# An antibody Fv against a bacterial glutaredoxin

The surface this antibody covers is mostly helical, with exposed tryptophans and aliphatic side chains flanked by an arginine and a lysine. It belongs to a glutaredoxin from a Gammaproteobacteria bacterium. None of these binders has been made or tested, so all structures and outcomes are computed predictions.

Target sequence: MEKHQLYYFSGCPYCIIVRLTLWWLGLKMPLRDILSHPENNAELIAGGGKSQVPCLRIEDDKGEVRWMYESIEIIQYLKSELS

Starting Fv: VH: EVQLVESGGGLIQPGGSLRLSCVVSGFTVDDHLMSWIRQAPGKGLEWVSVILGDGLILYADSVKGRFTISRDSSQNTLYLQMNSLRAEDTAVYYCARHYNLRAAWGQGTLVTVSS VL: DIQMTQSPSPLSASVGDRVTITCQASQDIYNYLNWYQQKPGKAPKLLIHDASNLQAGVPSRFSGSGSGTDFTFTISSLQPEDIATYYCQQDYGAHWTFGGGTKVEIK

Predicted structure:
């Protein structure tokens, strides 16, 4: 079972769209605010390569982590893989 | 069975206030995406506000600063506090629940803003 | 806000006719477009989500297609109970917006 976390900040328009999609689908996952918690931004840069949100962190069963940027790709992933 | 029942509509003068209620059953009001949508007489649908289970709230620009969406889980009720009402707020107000790509709507309550 | 332009409005057709309603978005909304049916005196009912996916219990004579900015809703054989106003609605943006509606009448 893959583990998912959404990197975001409050007021980010594209992050809001992803959060609306999560609730529309009935999906729950940890939300990682990068402005109020700078350690989350550091993790995002270190793992994903840039301080850009929304970003979905996907960890597979083997501990391999994929960082998915772009709200449209995240929304498509949520609707196809997790719903 | 999922049910949503709106109430609190009525006739009010411009500048007045009303609070609408939406009592829900068959689910818990804070577990789902809840919204208010309105329809002016003889007109189309207009989204008003949404509240997520985690507390994120959005408003249409036409109502921002005047309307407040809220909920009370102990009463299983969604609310819309409407202040500084204007004639253009005259509409049937619906509450809706959005879950698992499905939508359930109440029957609506009429708000008329007229002198 | 994303503008949704719906046509025709209104529409008259006979029982058994193929009815087509179009909806155009002011920007790319991919396939994040819903169709609602509203019968007189009733609340709207969601028929189709994500442009083409029928809700459970919706008759197969209803269908939707399109992506990007141009979308089509079709009733393959109009029935008397299909008298209603039909709305498209986008949920791609943070502010949901509806088309102006198409009132379908029986001639």
């Amino acid at each position: 079972m893959e583990k998912h976390q959404l990197y975001y900040f409050s007021g980010c328009p594209y992050c809001i769209i992803v959060r609306l999609t999560l609730w529309w689908l009935g999906l729950k996952m940890p939300l990682r605010d990068i402005l109020s918690h700078p350690e989350n931004n550091a993790e995002l840069i270190a793992g994903g390569g840039k301080s850009q949100v929304p970003c979905l962190r996907i960890e597979d069963d083997k501990g391999e982590v994929r960082w998915m940027y772009e709200s449209i790709e995240i929304i498509q992933y949520l609707k196809s893989e997790l719903s | 069975e999922v049910q949503l029942v709106e109430s609190g509509g009525g006739l009010i003068q411009p500048g007045g206030s009303l609070r609408l209620s939406c009592v829900v059953s068959g689910f818990t009001v804070d577990d789902h995406l809840m919204s208010w949508i309105r329809q002016a007489p003889g007109k189309g649908l207009e989204w008003v506000s949404v509240i997520l289970g985690d507390g994120l709230i959005l408003y249409a620009d036409s109502v921002k600063g005047r309307f407040t969406i809220s909920r009370d889980s102990s009463q299983n009720t969604l609310y819309l506090q409407m202040n500084s009402l204007r004639a253009e707020d005259t509409a049937v107000y619906y509450c809706a629940r959005h879950y698992n790509l499905r939508a359930a709507w109440g029957q609506g309550t009429l708000v008329t803003v007229s002198s | 806000d994303i503008q949704m332009t719906q046509s025709p409005s209104p529409l008259s057709a006979s029982v058994g006719d193929r009815v087509t309603i179009t909806c155009q978005a002011s920007q790319d909304i991919y396939n994040y477009l819903n169709w609602y049916q509203q019968k007189p005196g009733k609340a709207p009912k969601l028929l189709i989500h994500d442009a083409s996916n029928l809700q459970a219990g919706v008759p197969s004579r209803f269908s939707g297609s399109g992506s990007g900015t141009d979308f089509t809703f079709t009733i393959s054989s109009l029935q008397p109970e299909d008298i209603a106003t039909y709305y498209c609605q986008q949920d791609y943006g943070a502010h949901w917006t509806f088309g102006g509606g198409t009132k379908v009448e029986i001639k």

Binder residues carry H: for the heavy chain or L: for the light chain, and target residues have no prefix. Numbering is sequential along each chain. Each round mutates the current lead, initially the starting Fv, and is compared with it.

## Round 1: L:G93N

Upon L:G93N, the complex is predicted to form less readily. In CDR-L3, L:Gly93 only grazes Ile17 and Leu20, and asparagine keeps just the Ile17 contact. A polar amide probably has little to offer these hydrocarbon side chains. The lead is unchanged.

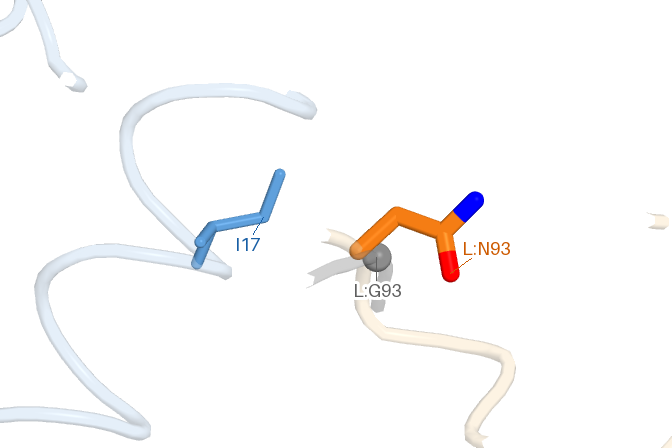
L:G93N near Ile17, with the old side chain gray, the new one orange and target residues blue. In every panel, a dashed line is a polar contact in that particular model; the text counts only contacts that most of the models share.

## Round 2: H:R102F

The H:R102F variant is thought to be far less able to bind. H:Arg102 in CDR-H3 has only a glancing contact with Trp24, yet the phenylalanine variant finds no reliable pose. So small a contact does not explain the result, and the arginine stays.

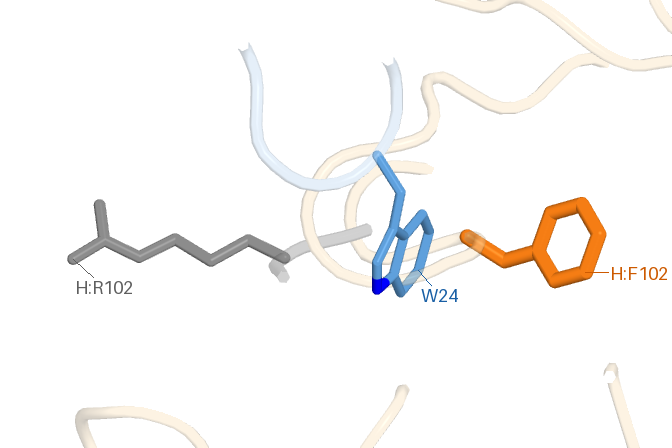
H:R102F beside Trp24, with the variant laid onto the earlier pose.

## Round 3: H:G53L

If H:G53L is introduced, the target is expected to find the Fv a much looser partner. H:Gly53 in CDR-H2 brushes Trp23, between two residues that pack against that ring. With leucine the docking becomes uncertain, perhaps because there is no room for a side chain. Glycine is retained.

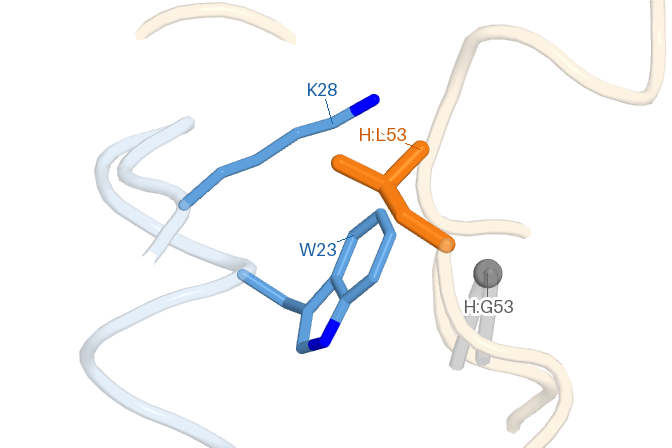
H:G53L with Trp23 and Lys28, overlaid on the earlier pose.

## Round 4: H:L58F

With H:L58F, the modelled complex forms far less readily. H:Leu58 in CDR-H2 lies against Ile16 and Leu20, an all-aliphatic match. Phenylalanine is also hydrophobic but yields no dependable pose, suggesting that size and shape matter here. The mutation is dropped.

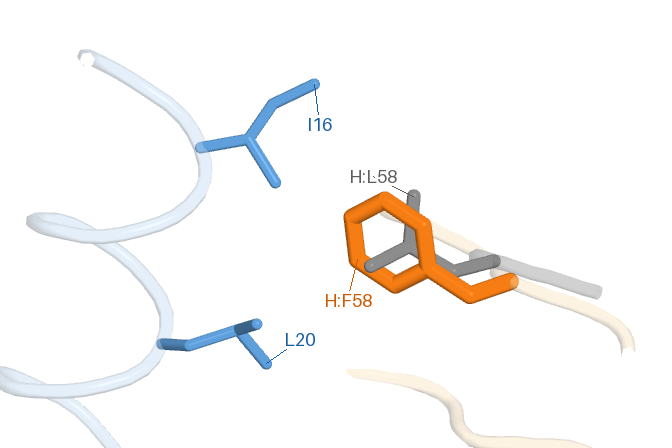
H:L58F beside Ile16 and Leu20.

## Round 5: H:G53V

H:G53V is predicted to leave the Fv much less able to bind. Valine is smaller than leucine, but it too leaves the placement unresolved. Both results suggest that this spot beside Trp23 needs glycine's small size or its backbone freedom, so H:Gly53 remains.

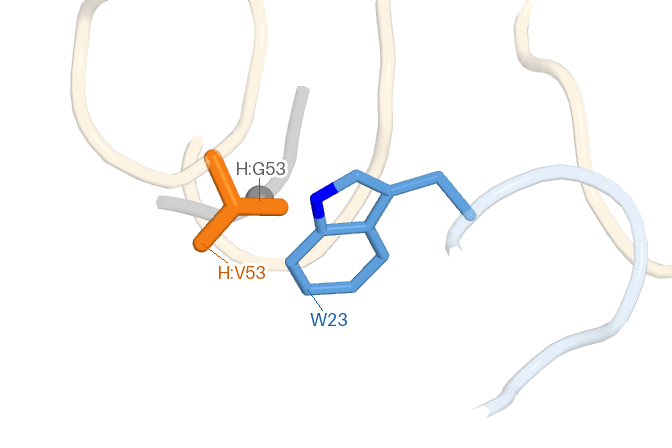
H:G53V next to Trp23.

## Round 6: H:L52F

H:L52F should, by prediction, give the target a looser partner. H:Leu52 in CDR-H2 rests on Arg19 and Trp23. Phenylalanine keeps both and adds Leu20, which H:Leu33 now also reaches while H:Leu58 loses it. The larger ring seems to rearrange the packing without improving it, and the lead keeps leucine.

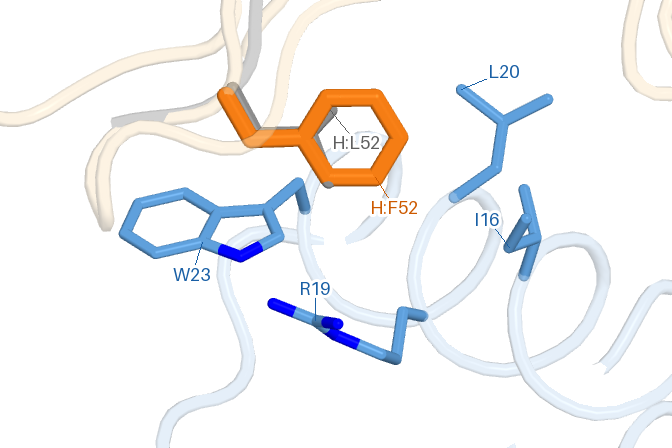
H:L52F among Ile16, Arg19, Leu20 and Trp23.

## Round 7: H:R102I/L:A94R

Upon H:R102I/L:A94R, the complex is expected to form far less readily. Originally H:Arg102 skims Trp24, and L:Ala94 in CDR-L3 skims Ile16, Ile17 and Leu20. The double mutant has no convincing pose. Losing H:Arg102 may matter, as in round 2, and so may placing a charge against an oily patch, but the effects cannot be separated. Neither is kept.

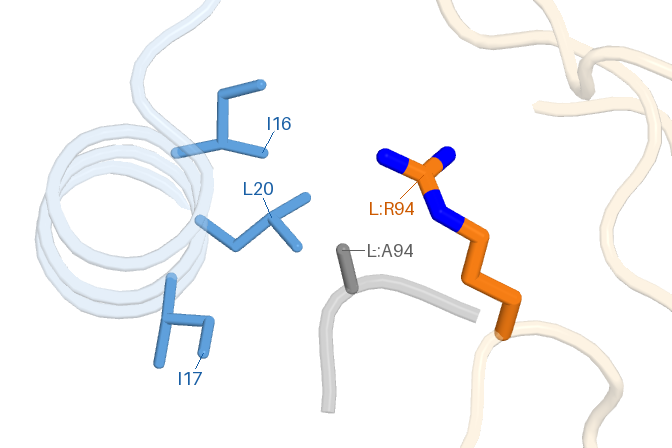
L:A94R near Ile16, Ile17 and Leu20, superimposed on the earlier pose.

## Round 8: L:Y32I

The L:Y32I variant is thought to bind far more weakly. L:Tyr32 in CDR-L1 spreads across Ile72, Ile75 and Lys79. With isoleucine, the Fv cannot be placed with confidence. A short, branched side chain probably cannot cover what the flat ring does, and the lead stands.

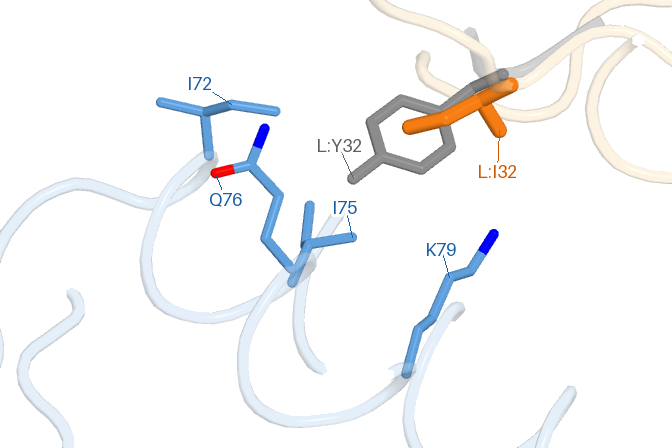
L:Y32I with Ile72, Ile75, Gln76 and Lys79, laid onto the earlier pose.

## Round 9: L:D50Q

With L:D50Q, the target is predicted to find a looser partner. L:Asp50 in CDR-L2 packs against Lys79 and forms a salt bridge with it. Neutral glutamine keeps only the packing. Elsewhere, L:Asp91 gains a hydrogen bond to Trp24 and L:Tyr32 loses Ile72. The missing charge pair is the likeliest cost, and aspartate stays.

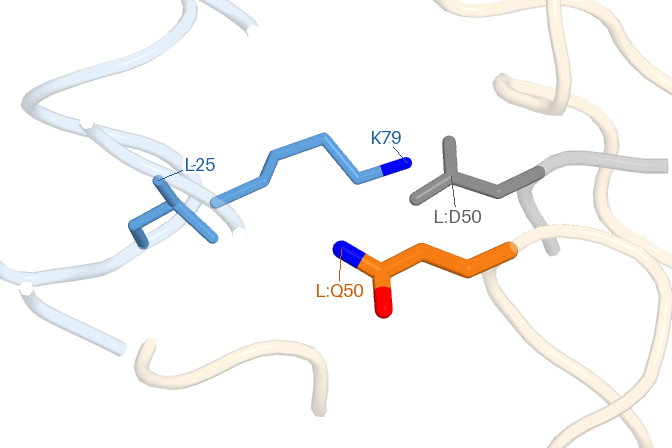
L:D50Q near Leu25 and Lys79.

## Round 10: H:L33Y

After H:L33Y, the computed complex forms much less readily. H:Leu33 in CDR-H1 sits against Trp23, and tyrosine leaves no well-defined binding mode. Its larger ring may crowd a site already shared with CDR-H2. The mutation is set aside.

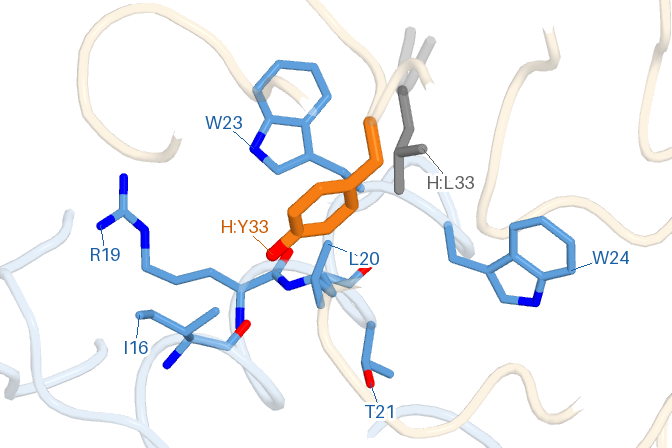
H:L33Y facing Arg19, Leu20, Trp23 and Trp24, overlaid on the earlier pose.

## Round 11: H:N100R/L:Y32F

H:N100R/L:Y32F is predicted to leave the Fv better able to bind. H:Asn100 in CDR-H3 makes a backbone-to-backbone hydrogen bond with Trp24. Arginine preserves it, and its longer side chain also packs against Trp24, Leu25 and Ser83. L:Phe32 keeps tyrosine's contacts with Ile72, Ile75 and Lys79. Taken with round 8, this suggests that the ring matters and the hydroxyl is dispensable.

Other contacts shift too. H:Leu33 gains Leu20, H:Tyr99 gains Leu25 and the framework residue L:His49 gains Trp24. H:Leu101 loses its backbone bond to Trp24 and its packing against Trp24 and Leu25. Neither mutation can be credited alone, and the pair becomes the current lead.

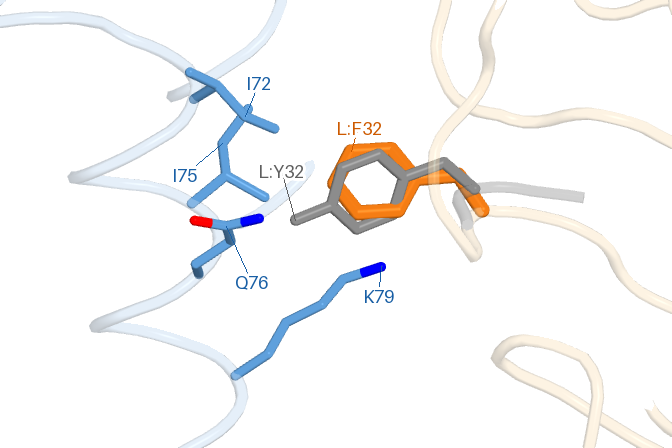
L:Y32F with Ile72, Ile75, Gln76 and Lys79.

## Round 12: H:L101R

If H:L101R is added, the target is expected to find the Fv a tighter partner. In the current lead, H:Leu101 of CDR-H3 has no consistent contact with the target. Arginine restores the backbone bond to Trp24 and the packing against Trp24 and Leu25. It also hydrogen-bonds to Ser83 and the backbone of Lys79.

Arginine probably suits this spot because its aliphatic stem can lie on hydrophobic residues while its tip reaches oxygens at the end of a helix. That appears to outweigh the packing lost between H:Leu33 and Leu20, H:Tyr99 and Leu25, and H:Arg100 and Trp24. This variant becomes the current lead.

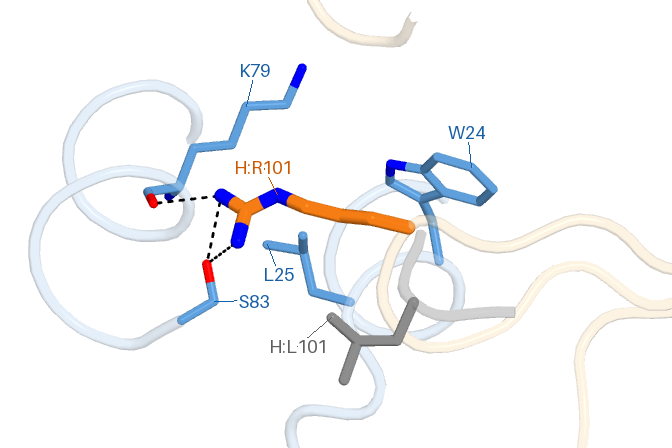
H:L101R with Trp24, Leu25, Lys79 and Ser83, the old binder laid onto the new pose.

## Round 13: H:D54W

Upon H:D54W, the complex is predicted to form far less readily. H:Asp54 in CDR-H2 forms a salt bridge with Arg19 and packs against Trp23. Tryptophan removes the charge and adds bulk, either of which could explain why no credible pose emerges. The lead keeps aspartate.

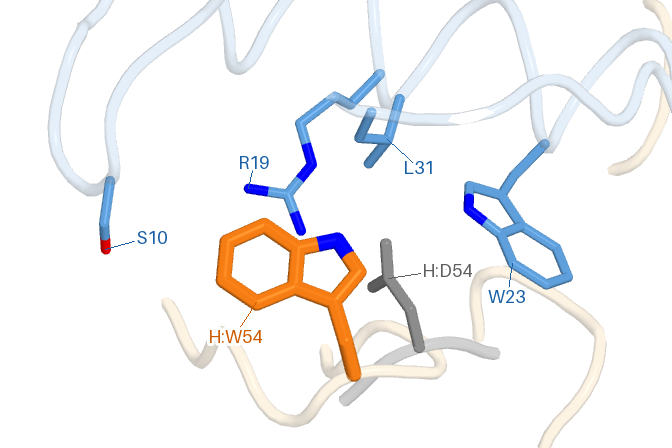
H:D54W with Ser10, Arg19, Trp23 and Leu31, superimposed on the earlier pose.

## Round 14: L:Y92L/L:A94L

The L:Y92L/L:A94L variant is thought to be less able to bind. In CDR-L3, L:Leu92 grazes Ile17 and Ile72 just as tyrosine does. L:Leu94 packs against Ile16 and Ile17, which alanine only brushes, but no longer touches Leu20. Meanwhile L:Phe32 loses Ile72. That loss may offset the new packing, though neither mutation can be singled out. Both are dropped.

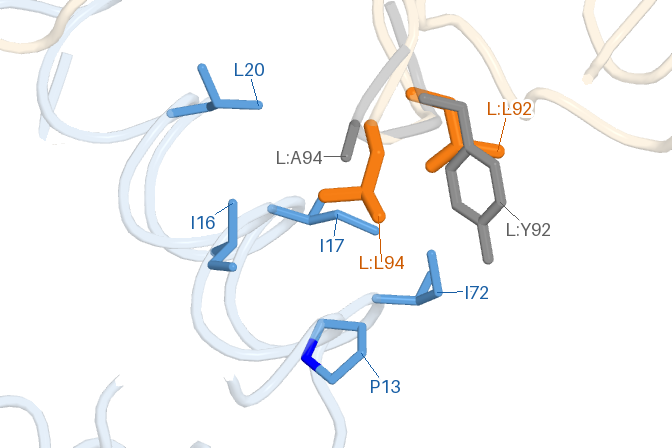
L:Y92L/L:A94L near Ile16, Ile17, Leu20 and Ile72.

## Round 15: H:D54S

H:D54S is expected to give the target a far looser partner. Serine is small and polar, yet like tryptophan it produces no trustworthy pose. Bulk therefore cannot explain both results, which points to the lost salt bridge with Arg19. H:Asp54 is kept.

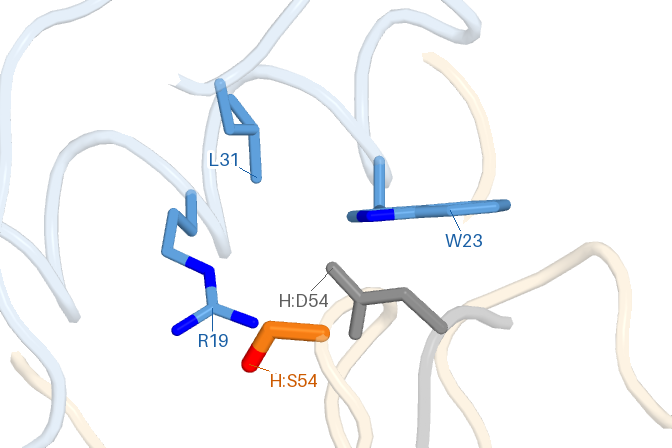
H:D54S with Arg19, Trp23 and Leu31, laid onto the earlier pose.

## What this target wants from a binder

The best design is the round 12 lead, H:N100R/H:L101R/L:Y32F. It is predicted to bind far better than the starting Fv, with a confidently modelled interface.

Final Fv: VH: EVQLVESGGGLIQPGGSLRLSCVVSGFTVDDHLMSWIRQAPGKGLEWVSVILGDGLILYADSVKGRFTISRDSSQNTLYLQMNSLRAEDTAVYYCARHYRRRAAWGQGTLVTVSS VL: DIQMTQSPSPLSASVGDRVTITCQASQDIYNFLNWYQQKPGKAPKLLIHDASNLQAGVPSRFSGSGSGTDFTFTISSLQPEDIATYYCQQDYGAHWTFGGGTKVEIK

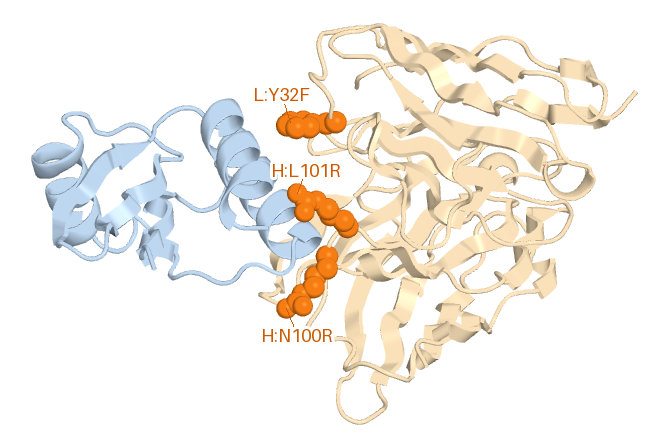
The final complex, with the target pale blue, the binder pale orange and the side chains that differ from the start as orange spheres.

Against the helix bearing Ile16, Leu20 and Trp23, the predictions favor leucine over aromatic rings at H:33, H:52 and H:58, and glycine at H:53. H:Leu56, never varied, also packs here. Across Ile72, Ile75 and Lys79, they favor an aromatic ring at L:32, with the unvaried L:Tyr30 alongside on Ile72.

They also favor acidic partners for two basic residues: H:Asp54 for Arg19 and L:Asp50 for Lys79. In CDR-H3, H:Arg100 and H:Arg101 both bond to the Trp24 backbone. Arginine has direct support at H:101, where it combines packing with hydrogen bonds to Ser83 and the Lys79 backbone, while at H:100 it appears only as part of a paired change.

The predictions argue against neutralizing either aspartate, adding bulk around Trp23 or swapping H:Arg102 for a hydrophobic residue. None of the CDR-L3 variants helps either. Light contact with the target does not make a position free to change, and added packing can come at the expense of a neighbor's.